Q: The target is the CARD domain of human caspase recruitment domain-containing protein 9.

Target sequence: NDDECWSVLEGFRVTLTSVIDPSRITPYLRQCKVLNPDDEEQVLSDPNLVIRKRKVGVLLDILQRTGHKGYVAFLESLELYYPQLYKKVTGKE

Starting minibinder: MTVKEYVEEAIEALEEYIKYDPDEAENVRAIIEFIKDFDDDDEEINIEFLEDKTADYRAALAEIKAAQ

Folding the sequences together gives this model.
Amino acid sequence: NDDECWSVLEGFRVTLTSVIDPSRITPYLRQCKVLNPDDEEQVLSDPNLVIRKRKVGVLLDILQRTGHKGYVAFLESLELYYPQLYKKVTGKE
Amino acid sequence: MTVKEYVEEAIEALEEYIKYDPDEAENVRAIIEFIKDFDDDDEEINIEFLEDKTADYRAALAEIKAAQ
Repeated sequence: NDDECWSVLEGFRVTLTSVIDPSRITPYLRQCKVLNPDDEEQVLSDPNLVIRKRKVGVLLDILQRTGHKGYVAFLESLELYYPQLYKKVTGKE
Repeated sequence: MTVKEYVEEAIEALEEYIKYDPDEAENVRAIIEFIKDFDDDDEEINIEFLEDKTADYRAALAEIKAAQ
């Protein structure tokens, strides 16, 4: 089940890495306890536009290690900060 | 401006950016494909996203041109 949750998101990986600014969602993910301060620092340490997509890729890899909890928290962060992306990924309107 | 007009403006900025940074073309095209279908649902959030992306890529383009 955890593999099924995350495999759906893998089909959207290029879109997710291109669209998301990780600094907008990492505070929420910290609150959900699926991202710790050291991982957040790793994700946010590289500041330029090209490196941003690499940051999102690293973030996604970290969250996958938390299984379903990370998947749920990630979708919640999209519902809050990227509603059109949330709708596209979940198949909603 | 309408959501559709914000989408058109964002796409113009993104396509201009590709001319100067072709290595980012795949990622920028993914953004274009994502925003093409924006509608009036969550209009304020979607407009903010479009404004932010437009400003980001115009600033990145200005930095590239200044380095030339």

A: Every structure and binding outcome here is a computed prediction rather than a measurement.

Q: What do the binder swaps E26M, F34V and D56W do?

A: On helix 2, E26 grazes target V14, while F34 rests against target T15, V19, Q84, L85 and K88. On helix 3, D56 forms a salt bridge with target R52. Predicted binding is far weaker than for the start, and no reliable pose emerges. Valine may be too small to replace the ring, but any of the swaps could be responsible.

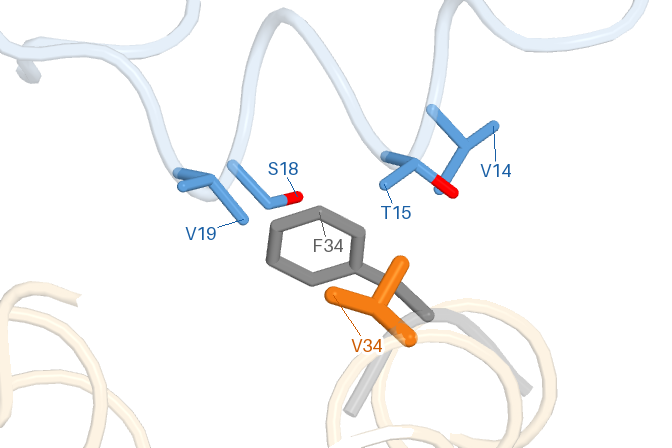
F34V near target V14, T15, S18 and V19 (blue), with the old side chain gray, the new one orange and the old binder overlaid on the new pose. The close-ups each come from a single predicted structure, whose polar contacts are dashed; the text counts only contacts that most of the models share.

Q: What about I31V, F34L and D41K?

A: Besides F34, these replace I31, which lies against target S18, and loop residue D41, which pairs with target K87. The calculation strongly disfavors this candidate and cannot place it with confidence. Smaller nonpolar side chains and a positive charge near K87 are both plausible costs.

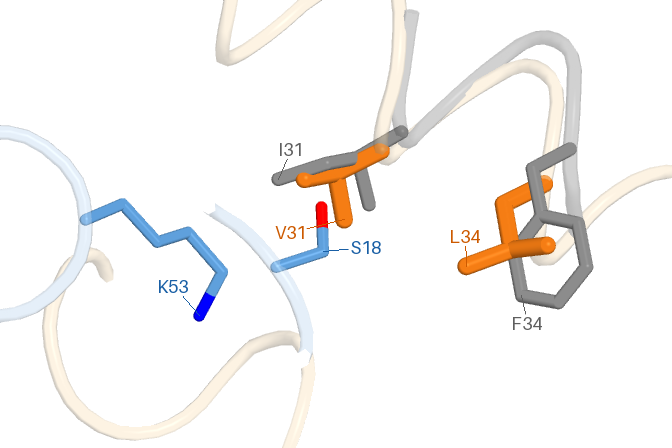
F34L and I31V with target S18 and K53, the old binder overlaid on the new pose.

Q: And D41E, D42M and D52Y?

A: Binder D41 and D42 both pair with target K87, D42 also touches target P83, and D52 on helix 3 pairs with target R24. The candidate comes out far behind in the prediction, its placement uncertain. Removing acids that face positive target residues may contribute.

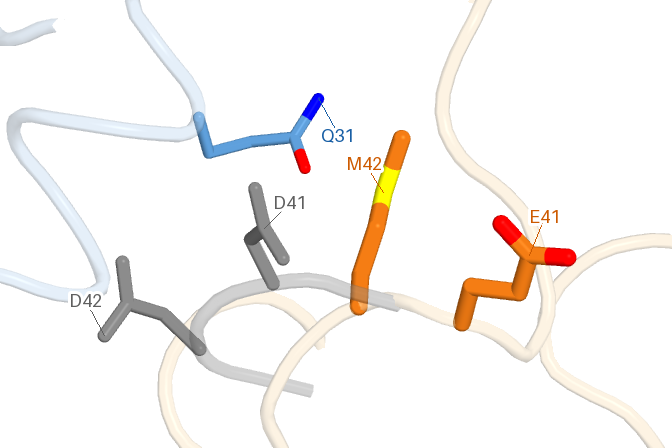
D42M and D41E with target Q31, the old binder overlaid on the new pose.

Q: How do Y17K, D21V and I45F fare?

A: Y17 on helix 1 has no consistent contact, loop residue D21 brushes target V50, and I45 on helix 3 meets target P83. Predicted binding is weaker, so the start remains the current lead. F45 spreads across target Y82, P83 and Q84, and binder E26 and A30 reach target V14. However, binder E24 loses its salt bridge to target K53, and N27 loses its contact there and its backbone hydrogen bond to target S18. The larger ring may tilt the binder.

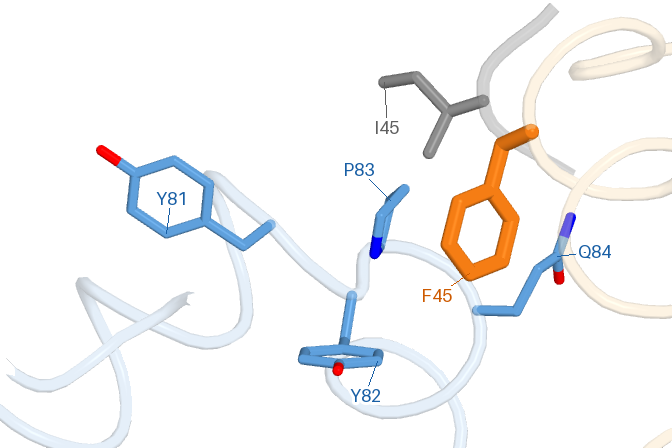
I45F with target Y81, Y82, P83 and Q84.

Q: What happens with F34M, D39Y and K53D?

A: F34 covers the patch around target V19 and L85, and loop residue D39 hydrogen-bonds to target Q84. Binder K53, on helix 3, lies against target V19 and hydrogen-bonds to the S18 and V19 backbone, despite the nearby positive R52. By the model, this candidate is much less likely to bind, with no dependable pose. One possible cause is that aspartate cannot donate lysine's hydrogen bonds.

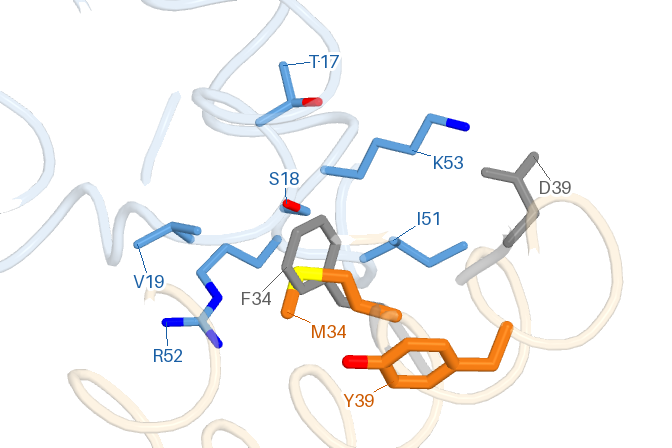
F34M and D39Y with target S18, V19, R52 and K53, the old binder overlaid on the new pose.

Q: What about N27D, D39L and D42M?

A: N27 on helix 2 hydrogen-bonds to target S18 and leans on target K53, while D39 and D42 engage target Q84, P83 and K87. The candidate is predicted to bind much more weakly. Its contacts are uncertain, though nonpolar replacements could not keep the loop's polar side-chain bonds.

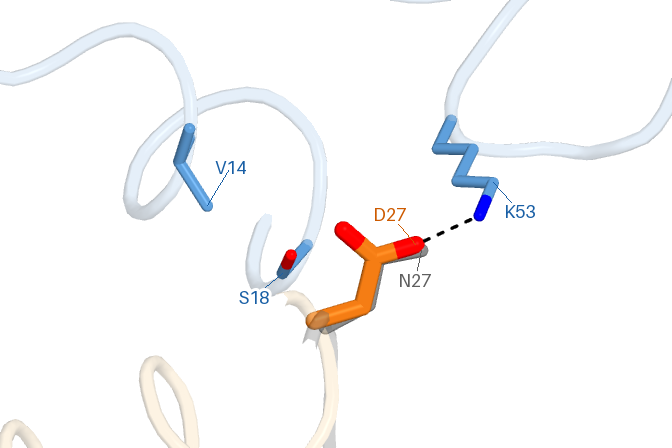
N27D with target V14, S18 and K53.

Q: And D41G, N46E and I64L?

A: D41 pairs with target K87. On helix 3, N46 touches target Q84, and I64 has no regular partner. The calculation strongly favors this candidate, which becomes the current lead. E46 adds a hydrogen bond to Q84 and binder D56 reaches target L49, although the salt bridges from binder positions 41 and 52 disappear. Glutamate's reach or glycine's flexibility may help, but no swap is isolated.

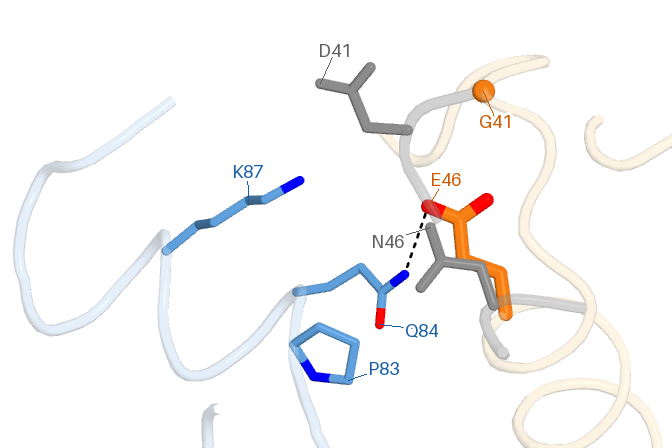
N46E and D41G with target P83, Q84 and K87.

Q: From there, what do E46Y, F49V and A60Q do?

A: All sit on helix 3, where E46 bonds to target Q84, F49 covers target V19 and Y82, and A60 skims target L49. Predicted binding is far weaker, and the pose is unreliable. Losing the hydrogen bond, the aromatic cover or both could explain it.

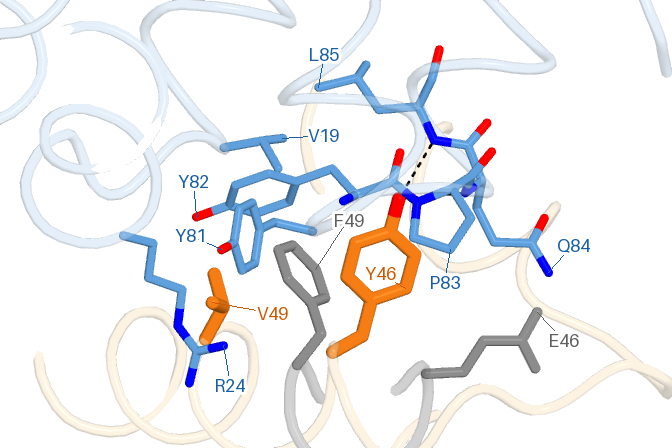
E46Y and F49V with target V19, R24 and Y81 through L85.

Q: How about K36E alone?

A: K36, on helix 2, makes no lasting target contact. The candidate comes out about level in the prediction, and the swap is not kept. E36 finds no partner either, though binder E26 settles against target V14. Charge at position 36 seems to matter little.

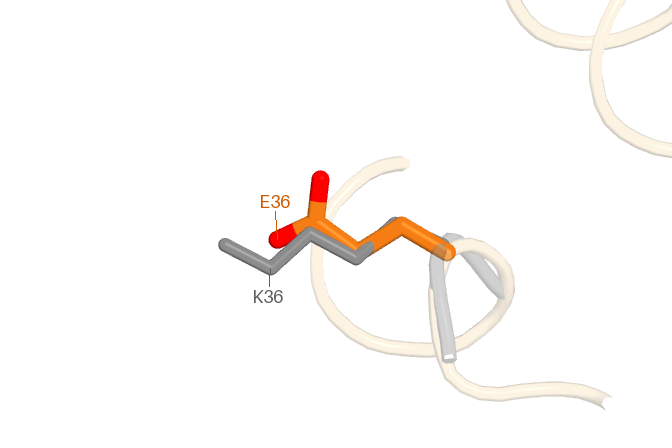
K36E, with no target residue close enough to draw.

Q: What about N27W, A30F and E43H?

A: N27 engages target S18 and K53, A30 on helix 2 lightly touches target V14, T15 and S18, and loop residue E43 has no stable contact. The calculation heavily disfavors the candidate, leaving its position unresolved. Added rings may crowd helix 2 away from the target.

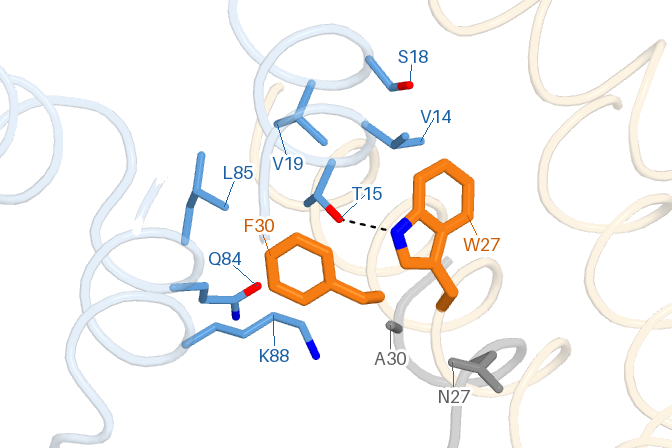
N27W and A30F with target V14, T15, S18, V19 and L85, the old binder overlaid on the new pose.

Q: And F38N by itself?

A: Loop residue F38 lies against target Q84. This candidate is predicted to bind far more weakly. N38 still touches Q84, but the binder shifts, losing its contacts from E24 to target V50 and I45 to target P83, plus N27's backbone bond to target S18. Binder D37 gains a salt bridge to target K88, while D42 approaches the like-charged target E93. A large nonpolar side chain here probably helps seat the binder.

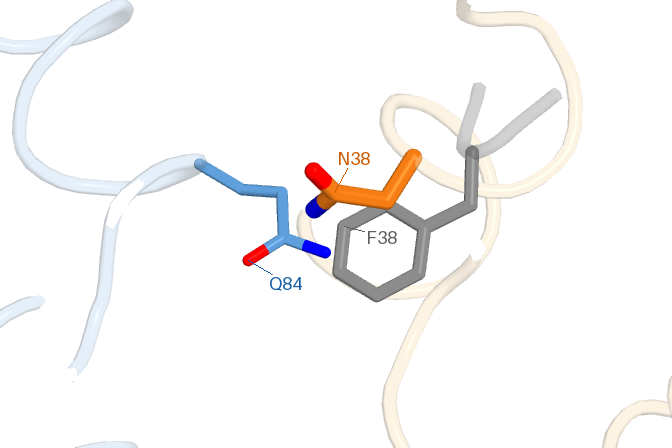
F38N with target Q84.

Q: What follows from F34L, E43N and E46D?

A: In the current lead, F34 contacts target V19, Q84 and L85, E43 has no steady partner, and E46 bonds to target Q84. The candidate falls far behind in the prediction, without a trustworthy pose. Leucine may cover too little surface, or aspartate may fall short of Q84.

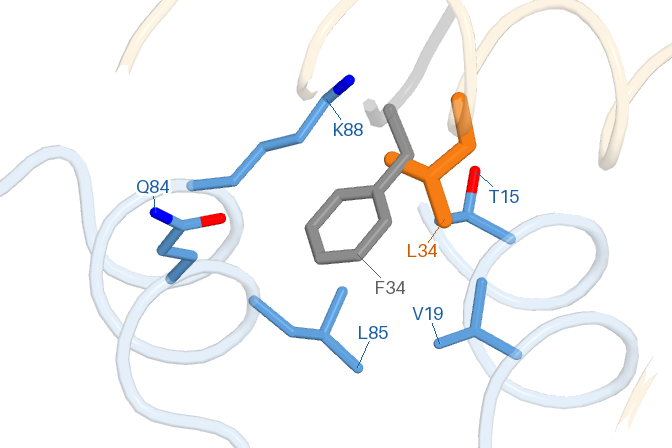
F34L with target T15, V19, Q84, L85 and K88.

Q: What about N27S, F34L and Y57V?

A: N27 meets target S18 and K53, F34 covers its usual patch, and Y57 on helix 3 rests on target L49. By the model, binding is much less likely. S27 hydrogen-bonds to S18 and K53, and L34 keeps the ring's partners, but V57 hardly reaches L49. Binder E24 loses target V50 and K53, although D52 regains target R24. Thinner nonpolar coverage at 34 or 57 is a plausible cause.

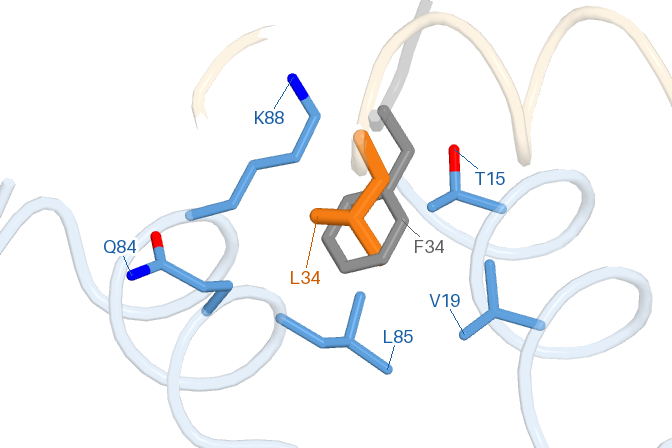
F34L beside target T15, V19, Q84, L85 and K88.

Q: And V7K, N27F and G41D?

A: Neither V7 on helix 1 nor G41 has a consistent contact, while N27 engages target S18 and K53. Predicted binding is essentially unchanged, and the current lead stays. F27 keeps the backbone bond to S18 and lies against target V14 and K53, so a ring can fit here. Binder D37 gains target K88 while E46 loses target Q84, and such changes may cancel out.

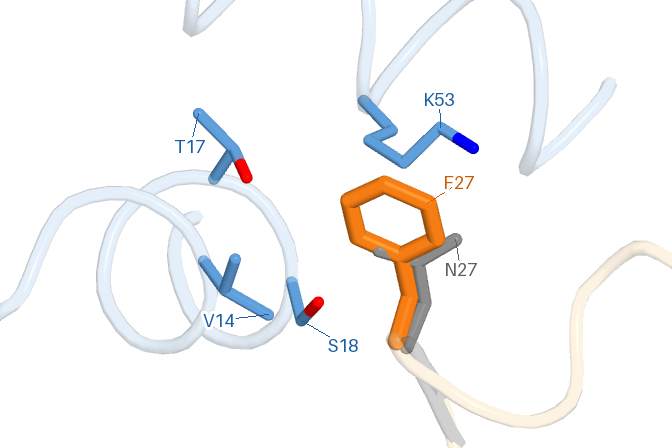
N27F with target V14, T17, S18 and K53.

Q: What does N27S do alone?

A: N27 bonds to target S18 through both backbone and side chain, and leans on target K53. The candidate comes out ahead in the prediction and becomes the current lead. S27 retains the backbone bond and hydrogen-bonds to target K53, while binder E26 gains target V14. The smaller polar group may let helix 2 sit more snugly. This also points to F34L or Y57V as the trouble in the earlier serine candidate.

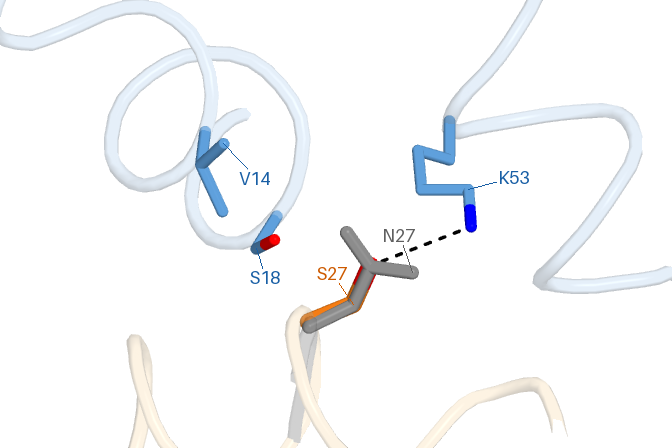
N27S with target V14, S18 and K53.

Q: How do S27L, A30W and F34W fare?

A: S27 bonds to target S18 and K53, A30 skims target V14, T15 and S18, and F34 covers target V19, Q84 and L85. Predicted binding is far weaker, with no convincing placement. The combined bulk may be too much for this face of helix 2.

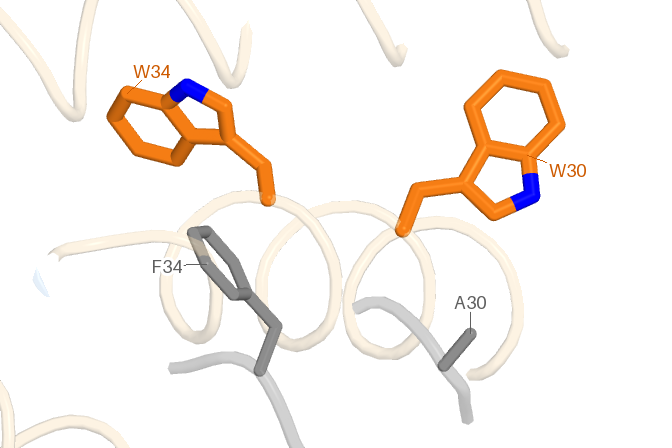
F34W and A30W, the old binder overlaid on the new pose, with no target residue close enough to draw.

Q: What about F38M, D42Y and D56E?

A: F38 touches target Q84, D42 now only grazes target P83 and Q84, and D56 contacts target L49 and pairs with R52. This candidate is predicted to bind more tightly and becomes the current lead. M38 keeps Q84, Y42 hydrogen-bonds to target K87, and E56 keeps the R52 salt bridge despite nearing the negative target D21. Binder D39 gains a backbone bond to Q84 and a salt bridge to K87, and I45 reaches target Y81. A better-seated loop may explain the gain, though no single swap can be credited.

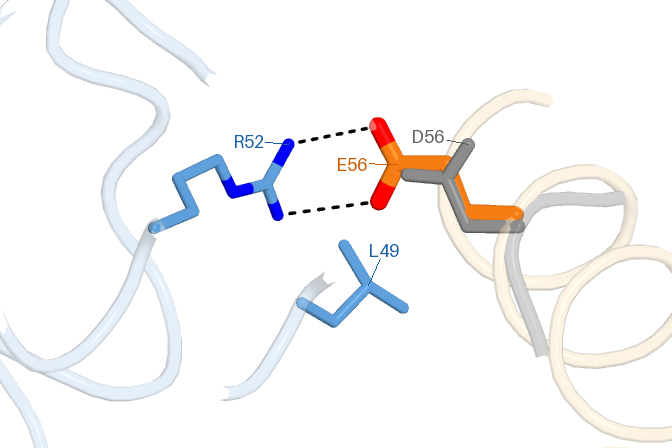
D56E with target L49 and R52.

Q: Which design is best overall?

A: That candidate, with N27S, F38M, D41G, D42Y, N46E, D56E and I64L. Its modelled interface is confident, and its predicted binding is far stronger than the start's.

Final sequence: MTVKEYVEEAIEALEEYIKYDPDEAESVRAIIEFIKDMDDGYEEIEIEFLEDKTAEYRAALAELKAAQ

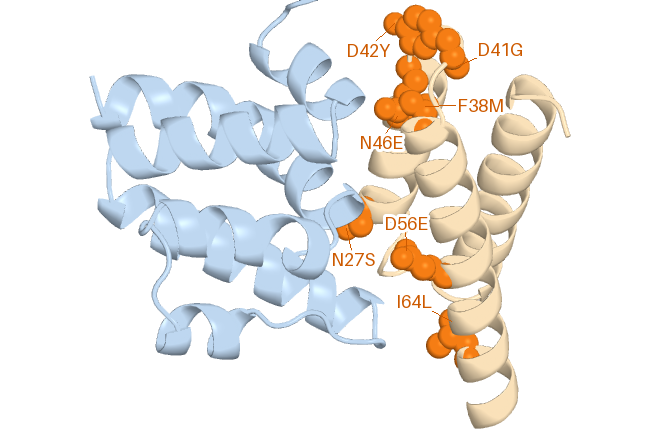
The final complex, with the target pale blue, the binder pale orange and side chains that differ from the start as orange spheres.

Q: What does this target want from a binder?

A: The predictions favor a nonpolar center, with binder F34 and F49 covering target V19, Y82 and L85, flanked by I31 on target S18, I45 on target Y81 and P83, and Y57 on target L49. Single swaps give the clearest evidence, favoring serine over asparagine at binder position 27 and phenylalanine over asparagine at 38, where nonpolar methionine also serves in combination.

Around that center, the favored design sets binder acids against positive target residues: E24 with K53, D37 with K88, D39 with K87, D52 with R24 and E56 with R52. Binder E46 meets target Q84, Y42 bonds to target K87, and binder K53 bonds to the target's V19 backbone. Not every acid is needed, as glycine at 41 shows.

The predictions argue against replacing F34, shrinking F49 or Y57, putting large rings at A30, or reversing the charge of binder K53, though each of those warnings rests on swaps made alongside others.